# Fitting a minibinder to a hydrogenase maturation protease

This site on a hydrogenase maturation protease from the DPANN group poses a problem of mixed chemistry. Leucines and aromatic rings lie beside carboxylates and lysines, so a binder has to cover nonpolar surface while leaving charged groups with water or a polar partner.

Target sequence: MIYVVSIKKKKKILVFGNPLLEFDSLPLRLLPRLRKAFPEVEFKEIDSAEDLEKEGRNLLILDSADGIKKTVVAKSIEGLEAGKLFTLHDFGLAHYLKLLKKAGLVDSVRIFCVPKNAGEEKAFRELRALLKRC

Starting minibinder, 78 residues: RIRFDGENSEEIERELEDIVGRLFRLARRLYRQGKISRRQYFRLVIDLAEMLLEDDTVELPRRLRRMIRRVKRRARRQ

The two are predicted to dock like this:
């Protein structure tokens, strides 16, 4: 008999590359270290917002962002849009997520944003700390 | 507020048209897959059109805005 199921950690994190920055894809470069540090987490690489409705109702996303000095977590789509340079990738993703939320297919979205120009070691340490708190 | 301006606008406009098209196709796909009802589908199309027309983060090309308004009008008649 399963009495109580406690889920203490994130099971799947969707890792976005920014197609407009073909040479520097910091989230993708961090994956080997992230998989080693969090072996129980599935880090799934995605290259577009297509089929996001198949990824569950509580979405965890790792992406890069301009205009930030350190890794942050955006707890909403609106937080992703505020106060930074906005790419066509970000525009498409934001509206896709808004549509899924309006359709009742997504309950929550959390987006971990690493600075596009950060060093890998600093970004990894910051992201590891944020992920441990989840 | 951030908007896309610049001399590479033809590529940006083409990409915006593709993104918008994919968003409406998503709504249709959800309906055809039985994940939303017909009534929910047309409501979603209207909501999507309103979100795109009212979104200040990107200024959509005039031609694309006209298309979105037409789609909204047709969805309201359903």
């Amino acid at each position: 008999m399963i009495y109580v199921v406690s889920i203490k950690k994130k099971k799947k994190i969707l890792v976005f590359g920014n197609p407009l920055l073909e040479f520097d894809s910091l989230p993708l470069r961090l994956l080997p270290r992230l998989r080693k540090a969090f072996p129980e987490v599935e880090f799934k690489e995605i290259d577009s917002a297509e089929d996001l409705e198949k990824e569950g109702r509580n979405l965890l996303i790792l992406d890069s962002a301009d205009g930030i000095k350190k890794t942050v977590v955006a707890k909403s789509i609106e937080g992703l849009e505020a106060g930074k340079l906005f790419t066509l990738h970000d525009f498409g993703l934001a509206h896709y997520l808004k549509l899924l939320k309006k359709a009742g297919l997504v309950d929550s979205v959390r987006i971990f944003c690493v600075p596009k120009n950060a060093g890998e070691e600093k970004a990894f340490r910051e992201l590891r700390a944020l992920l441990k708190r989840c | 507020r951030i908007r896309f301006d610049g001399e590479n606008s033809e590529e940006i406009e083409r990409e915006l048209e593709d993104i918008v098209g994919r968003l409406f196709r998503l709504a249709r796909r959800l309906y055809r897959q039985g994940k939303i009802s017909r009534r929910q589908y047309f409501r979603l199309v209207i909501d999507l059109a309103e979100m795109l027309l009212e979104d200040d983060t990107v200024e959509l090309p005039r031609r694309l805005r006209r298309m979105i308004r037409r789609v909204k009008r047709r969805a309201r008649r359903q």

All structures and binding effects here are predictions, and none is an experimental finding.

In the starting model, binder helix 1 runs from target Leu88 and Phe91 past Tyr96 to the acidic Asp51 and Glu53. Helix 2 meets target His95, Lys98, Leu99 and Lys102. Each design is compared with the baseline, the best sequence so far, and its mutations carry forward only if it ranks higher.

## Design 1: p.Leu44Phe

The p.Leu44Phe mutation gives a large predicted loss. Binder Leu44, in helix 2, rests against target Leu99 and Lys102, and with phenylalanine there the complex cannot be modelled reliably. The ring may be too bulky for this spot.

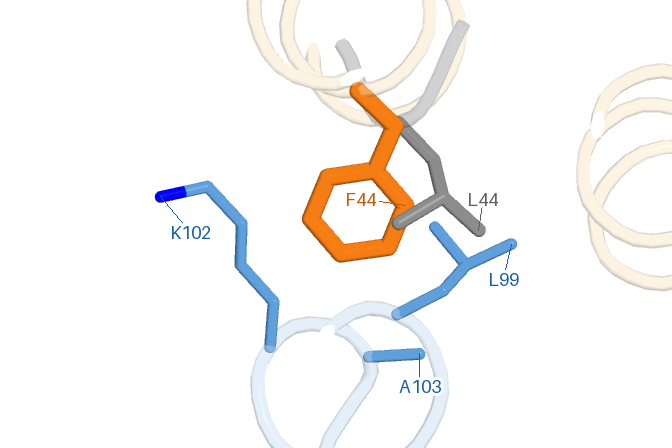
Binder p.Leu44Phe beside target Leu99, Lys102 and Ala103, with the old side chain gray, the new one orange and target residues blue. Each close-up shows one of several predicted models, with close polar atoms joined by dashes; the text goes by what most predictions agree on, which may be fewer bonds.

## Design 2: p.Arg29His

With p.Arg29His, the design ranks lower. Binder Arg29, in helix 1, forms salt bridges with target Asp51 and Glu53 and a hydrogen bond to Tyr96. Histidine makes only a hydrogen bond to Glu53. Being shorter and mostly neutral, it probably complements the acidic patch less well.

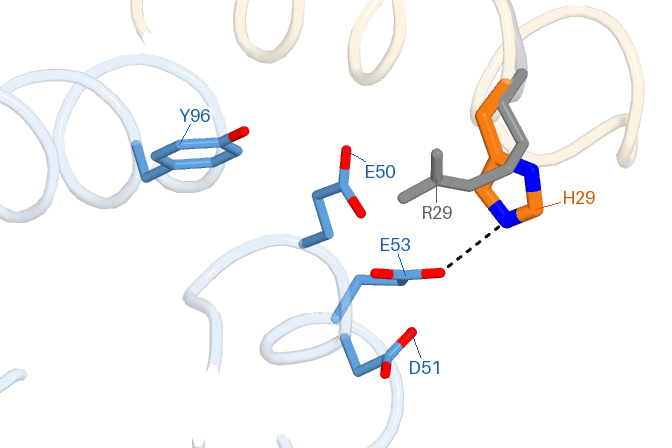
Binder p.Arg29His with target Glu50, Asp51, Glu53 and Tyr96.

## Design 3: p.Leu30Ser

The p.Leu30Ser mutation is expected to hurt. Binder Leu30 lies against target Glu53 and Leu105, while the serine variant has no dependable placement. A small hydroxyl side chain presumably cannot replace the nonpolar surface of leucine.

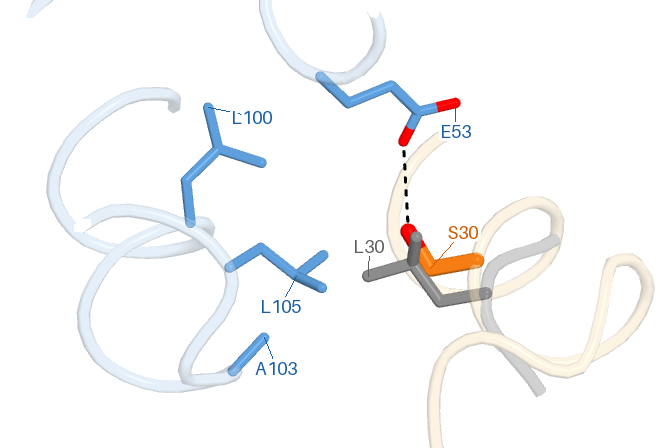
Binder p.Leu30Ser near target Glu53, Leu100, Ala103 and Leu105.

## Design 4: p.Gln33Ala

The ranking is essentially unchanged by p.Gln33Ala. Binder Gln33, in helix 1, only grazes target Glu53, and alanine makes no lasting contact. The amide seems to contribute little, and the starting sequence remains the baseline.

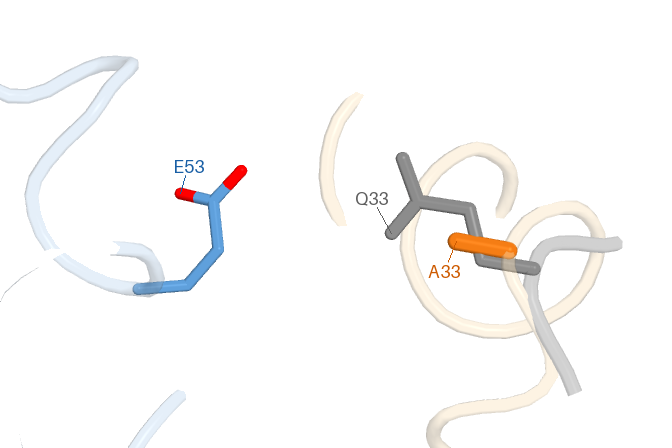
Binder p.Gln33Ala alongside target Glu53.

## Design 5: p.Asp47Gly

A predicted loss follows p.Asp47Gly. Binder Asp47 sits against target Lys102, which glycine hardly reaches. Elsewhere, binder Arg22 gains a salt bridge with target Glu50 and binder Met51 meets target His95, while binder Thr57 leaves target Phe86. The lost packing and glycine's tendency to loosen helices may outweigh the new contacts.

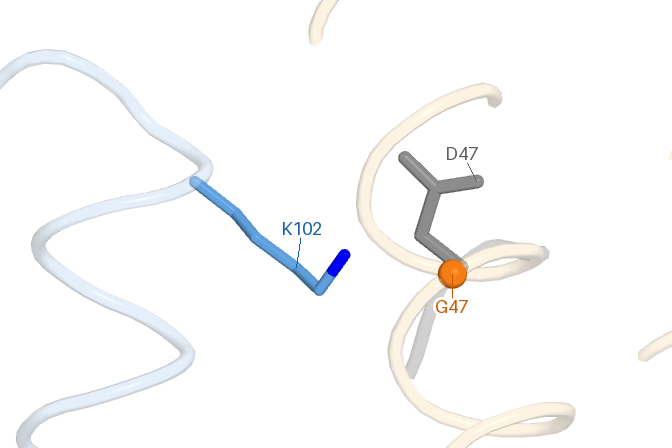
Binder p.Asp47Gly next to target Lys102.

## Design 6: p.Leu16Phe + p.Leu26Asn + p.Leu44Gln + p.Leu48Phe

Together, p.Leu16Phe + p.Leu26Asn + p.Leu44Gln + p.Leu48Phe rank far lower. In the baseline, binder Leu16 covers target Leu88 and Phe91, and the other three leucines converge on target Leu99. No reliable complex emerges for the variant. Added bulk and added polarity could both disturb the packing, but their effects cannot be separated here.

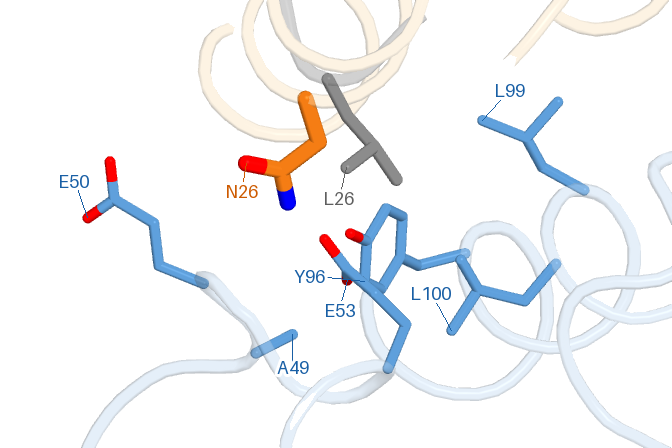
Binder p.Leu26Asn among target Glu50, Glu53, Tyr96, Leu99 and Leu100.

## Design 7: p.Arg29Val

The p.Arg29Val design ranks lower. Valine cannot reproduce arginine's polar bonds to target Asp51, Glu53 and Tyr96, and the binder's placement becomes uncertain. Taken with the histidine result, this suggests that binder position 29 needs reach and positive charge.

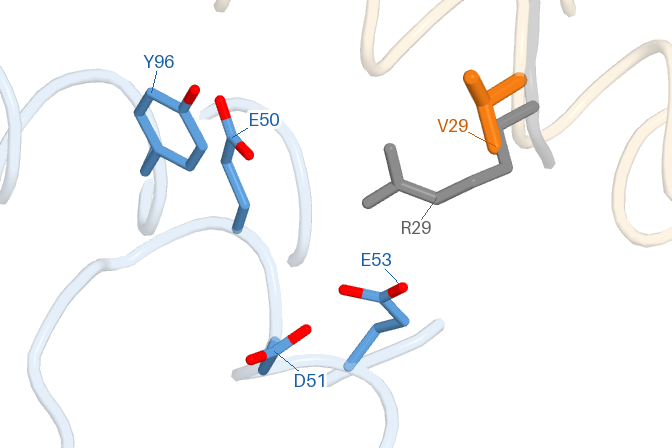
Binder p.Arg29Val with target Glu50, Asp51, Glu53 and Tyr96.

## Design 8: p.Asp55Glu

The p.Asp55Glu mutation brings a predicted gain and enters the baseline. Binder Asp55, in a loop, hydrogen-bonds to target His95 but lies near the like charge of target Glu81. Glutamate keeps the bond and also leans on target Phe91, while binder Met51 gains contact with His95. The extra methylene plausibly lets one side chain both pack and bond.

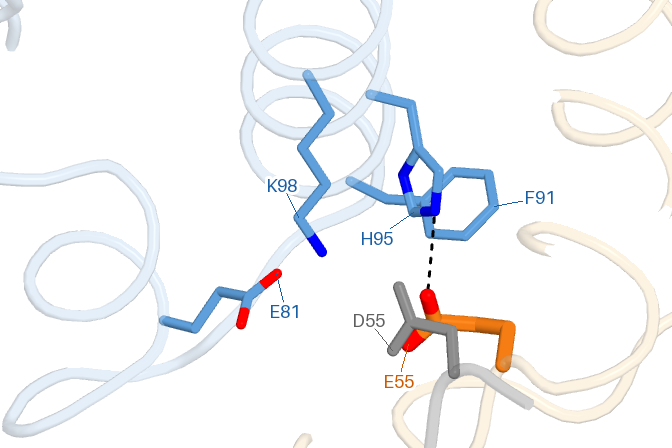
Binder p.Asp55Glu among target Glu81, Phe91, His95 and Lys98.

## Design 9: p.Leu52Thr

Against the new baseline, p.Leu52Thr is expected to hurt. Binder Leu52, in helix 2, lightly brushes target Phe91 and His95, whereas threonine brushes only His95. Binder Glu55 loses its hydrogen bond to that histidine, although binder Arg29 picks up a salt bridge with target Asp51. Leucine may help to position the neighboring loop.

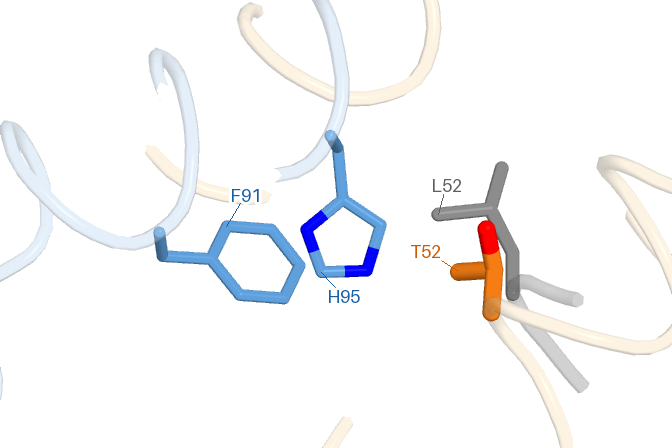
Binder p.Leu52Thr beside target Phe91 and His95.

## Design 10: p.Leu16Phe

On its own, p.Leu16Phe produces a large predicted loss. Both side chains contact target Leu88 and Phe91, so the local contacts do not explain it. Farther away, binder Leu48 loses target Leu99, and binder Glu55 approaches the like-charged target Glu81. The ring may shift how the whole binder sits.

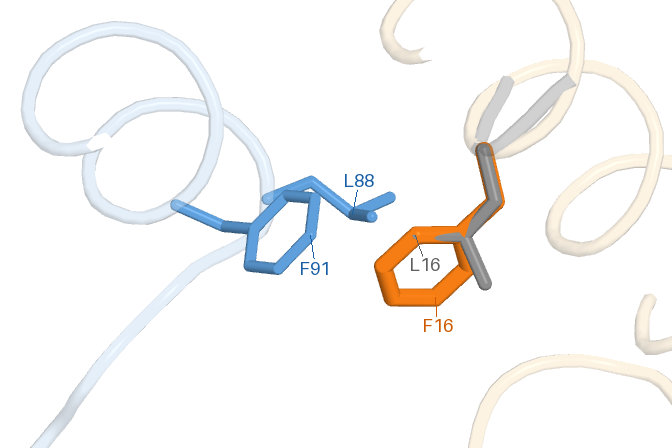
Binder p.Leu16Phe with target Leu88 and Phe91.

## Design 11: p.Arg3Gly + p.Leu26Met + p.Leu44Lys + p.Glu55Pro

The combination p.Arg3Gly + p.Leu26Met + p.Leu44Lys + p.Glu55Pro ranks far lower and yields no trustworthy complex. In the baseline, binder Arg3 only skims target Leu85 and Phe86, but binder Leu26 and Leu44 both cover target Leu99. Lysine at position 44 could repel target Lys102, and proline cannot make glutamate's hydrogen bond to target His95. No single mutation can be blamed.

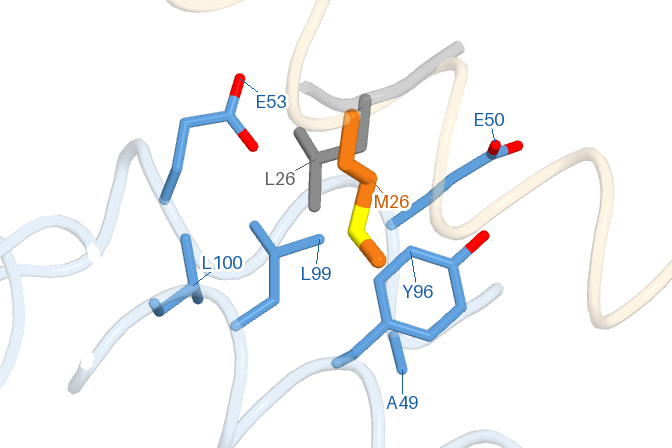
Binder p.Leu26Met, superimposed on the earlier design's pose, with target Glu50, Glu53, Tyr96, Leu99 and Leu100.

## Design 12: p.Arg22His

For p.Arg22His, the result is a predicted loss. Binder Arg22, in helix 1, makes only glancing contact with target Glu50 and Tyr96, while histidine packs against Glu50 and hydrogen-bonds to it. Binder Ile2 gains target Leu85 and binder Arg29 pairs with target Asp51, but binder Thr57 loses target Phe86. These contacts leave the outcome unexplained, though removing positive charge near an acidic patch may matter.

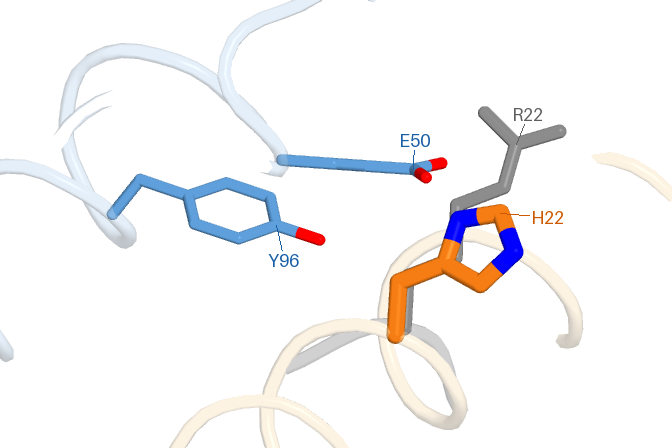
Binder p.Arg22His near target Glu50 and Tyr96.

## Design 13: p.Gly21Arg

The p.Gly21Arg mutation is expected to help, and it joins p.Asp55Glu in the baseline. Neither residue makes steady contact with the target. Binder Arg29 gains its salt bridge with target Asp51, but that also happens in lower-ranking designs. The benefit may be indirect, since arginine favors a helix more than glycine does and adds positive charge.

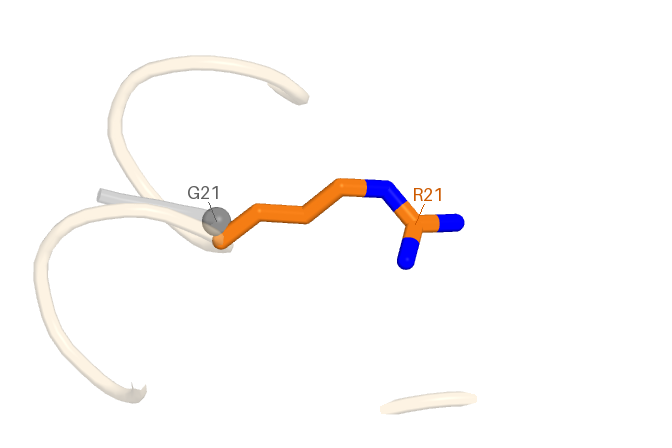
Binder p.Gly21Arg, with no target residue near enough to be shown.

## Design 14: p.Ile19Val

With p.Ile19Val, the binder ranks lower. Its Ile19, in helix 1, spans target Leu88 and Phe91, whereas valine retains only Phe91. One carbon fewer apparently leaves the side chain too short to cover both.

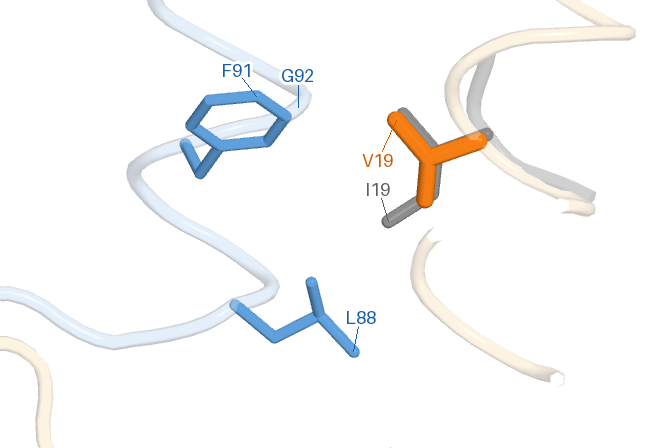
Binder p.Ile19Val beside target Leu88, Phe91 and Gly92.

## Design 15: p.Ile12Gln + p.Leu26Phe + p.Val45Thr + p.Thr57Asn

The set p.Ile12Gln + p.Leu26Phe + p.Val45Thr + p.Thr57Asn ranks higher, and all four mutations carry forward. Binder Leu26 contacts target Tyr96 and Leu99, while phenylalanine keeps Tyr96 and trades Leu99 for Glu50, Glu53 and Leu100. Before and after, binder position 12 grazes target Leu88, position 45 has no steady partner, and position 57 rests on target Phe86.

Binder Lys35, Met51 and Leu52 gain packing with target Glu53, Lys102 and Phe91, respectively. Binder Arg22 and Arg29 lose their respective salt bridges to target Glu50 and Asp51, and Met51 leaves target His95. The ring's broader coverage is a plausible contributor, but no design isolates it.

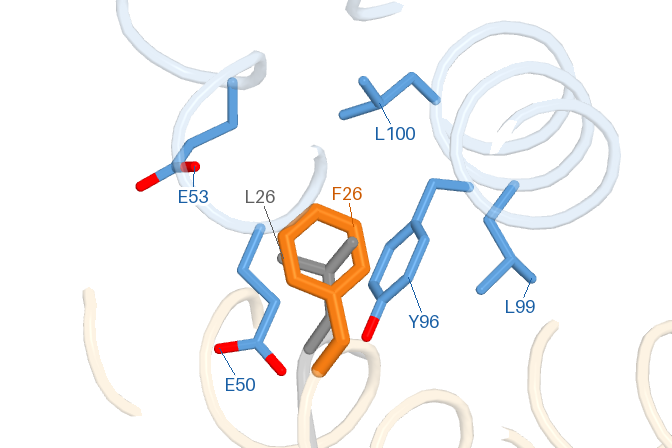
Binder p.Leu26Phe among target Glu50, Glu53, Tyr96, Leu99 and Leu100.

## Design 16: p.Glu55Ile

A predicted loss accompanies p.Glu55Ile. Isoleucine keeps contact with target Phe91 and removes a like charge that, in this baseline, lies near target Glu81. However, the hydrogen bond to target His95 disappears. Binder Asn57 also loses target Phe86, while binder Arg29 gains a salt bridge with target Glu50. The hydrogen bond appears to be worth more than relief from repulsion.

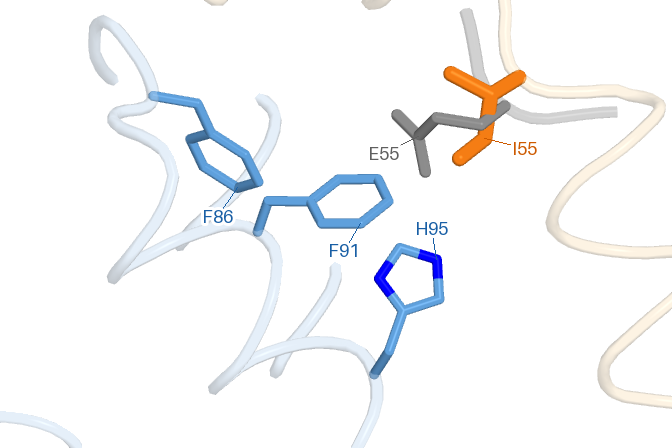
Binder p.Glu55Ile with target Phe86, Phe91 and His95.

## Design 17: p.Leu30Arg + p.Gln33His + p.Leu48Phe + p.Val58Lys

Combining p.Leu30Arg + p.Gln33His + p.Leu48Phe + p.Val58Lys is expected to hurt greatly, and the complex cannot be placed with confidence. In the baseline, binder Leu30 meets target Glu53 and Leu105, binder Leu48 meets target Leu99, and binder Val58 meets target Phe86 and Phe91. Binder Gln33 is peripheral. Placing charges against nonpolar surface or crowding Leu99 could be responsible, though the individual effects are unknown.

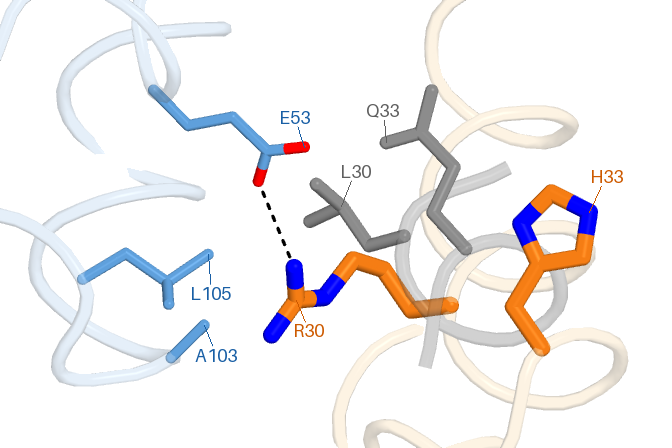
Binder p.Leu30Arg + p.Gln33His near target Glu53, Ala103 and Leu105.

## The final sequence

Design 15 is the best overall, ranking far higher than the start, with a confidently predicted interface. It carries p.Ile12Gln + p.Gly21Arg + p.Leu26Phe + p.Val45Thr + p.Asp55Glu + p.Thr57Asn.

Final minibinder: RIRFDGENSEEQERELEDIVRRLFRFARRLYRQGKISRRQYFRLTIDLAEMLLEEDNVELPRRLRRMIRRVKRRARRQ

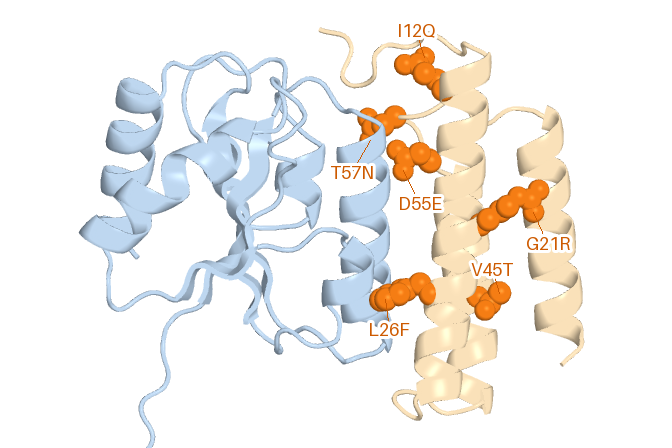
The whole final complex, with the target pale blue, the binder pale orange and side chains that differ from the start as orange spheres.

## What this target wants from a binder

The predictions favor a closely fitted aliphatic core. Binder Leu16 and Ile19 cover target Leu88 and Phe91, binder Leu30 covers target Leu105, and binder Leu44 and Leu48 cover target Leu99. An aromatic ring is accommodated at binder position 26, against target Tyr96 and Leu100, although the evidence comes only from a combined design.

Around that core, the models prefer long polar side chains: binder Arg29 facing the acidic patch around target Glu53, and binder Glu55 bonding to target His95 while resting on Phe91. Arginine is also preferred to histidine at binder position 22 and to glycine at position 21, the latter without steady target contact.

The predictions argue against phenylalanine at binder positions 16 and 44, smaller side chains at 19, 30 and 52, glycine at 47, and giving up the charge at 29 or the hydrogen bond at 55. An extra modelled contact is not enough to justify a mutation, since several designs gain one and still rank lower.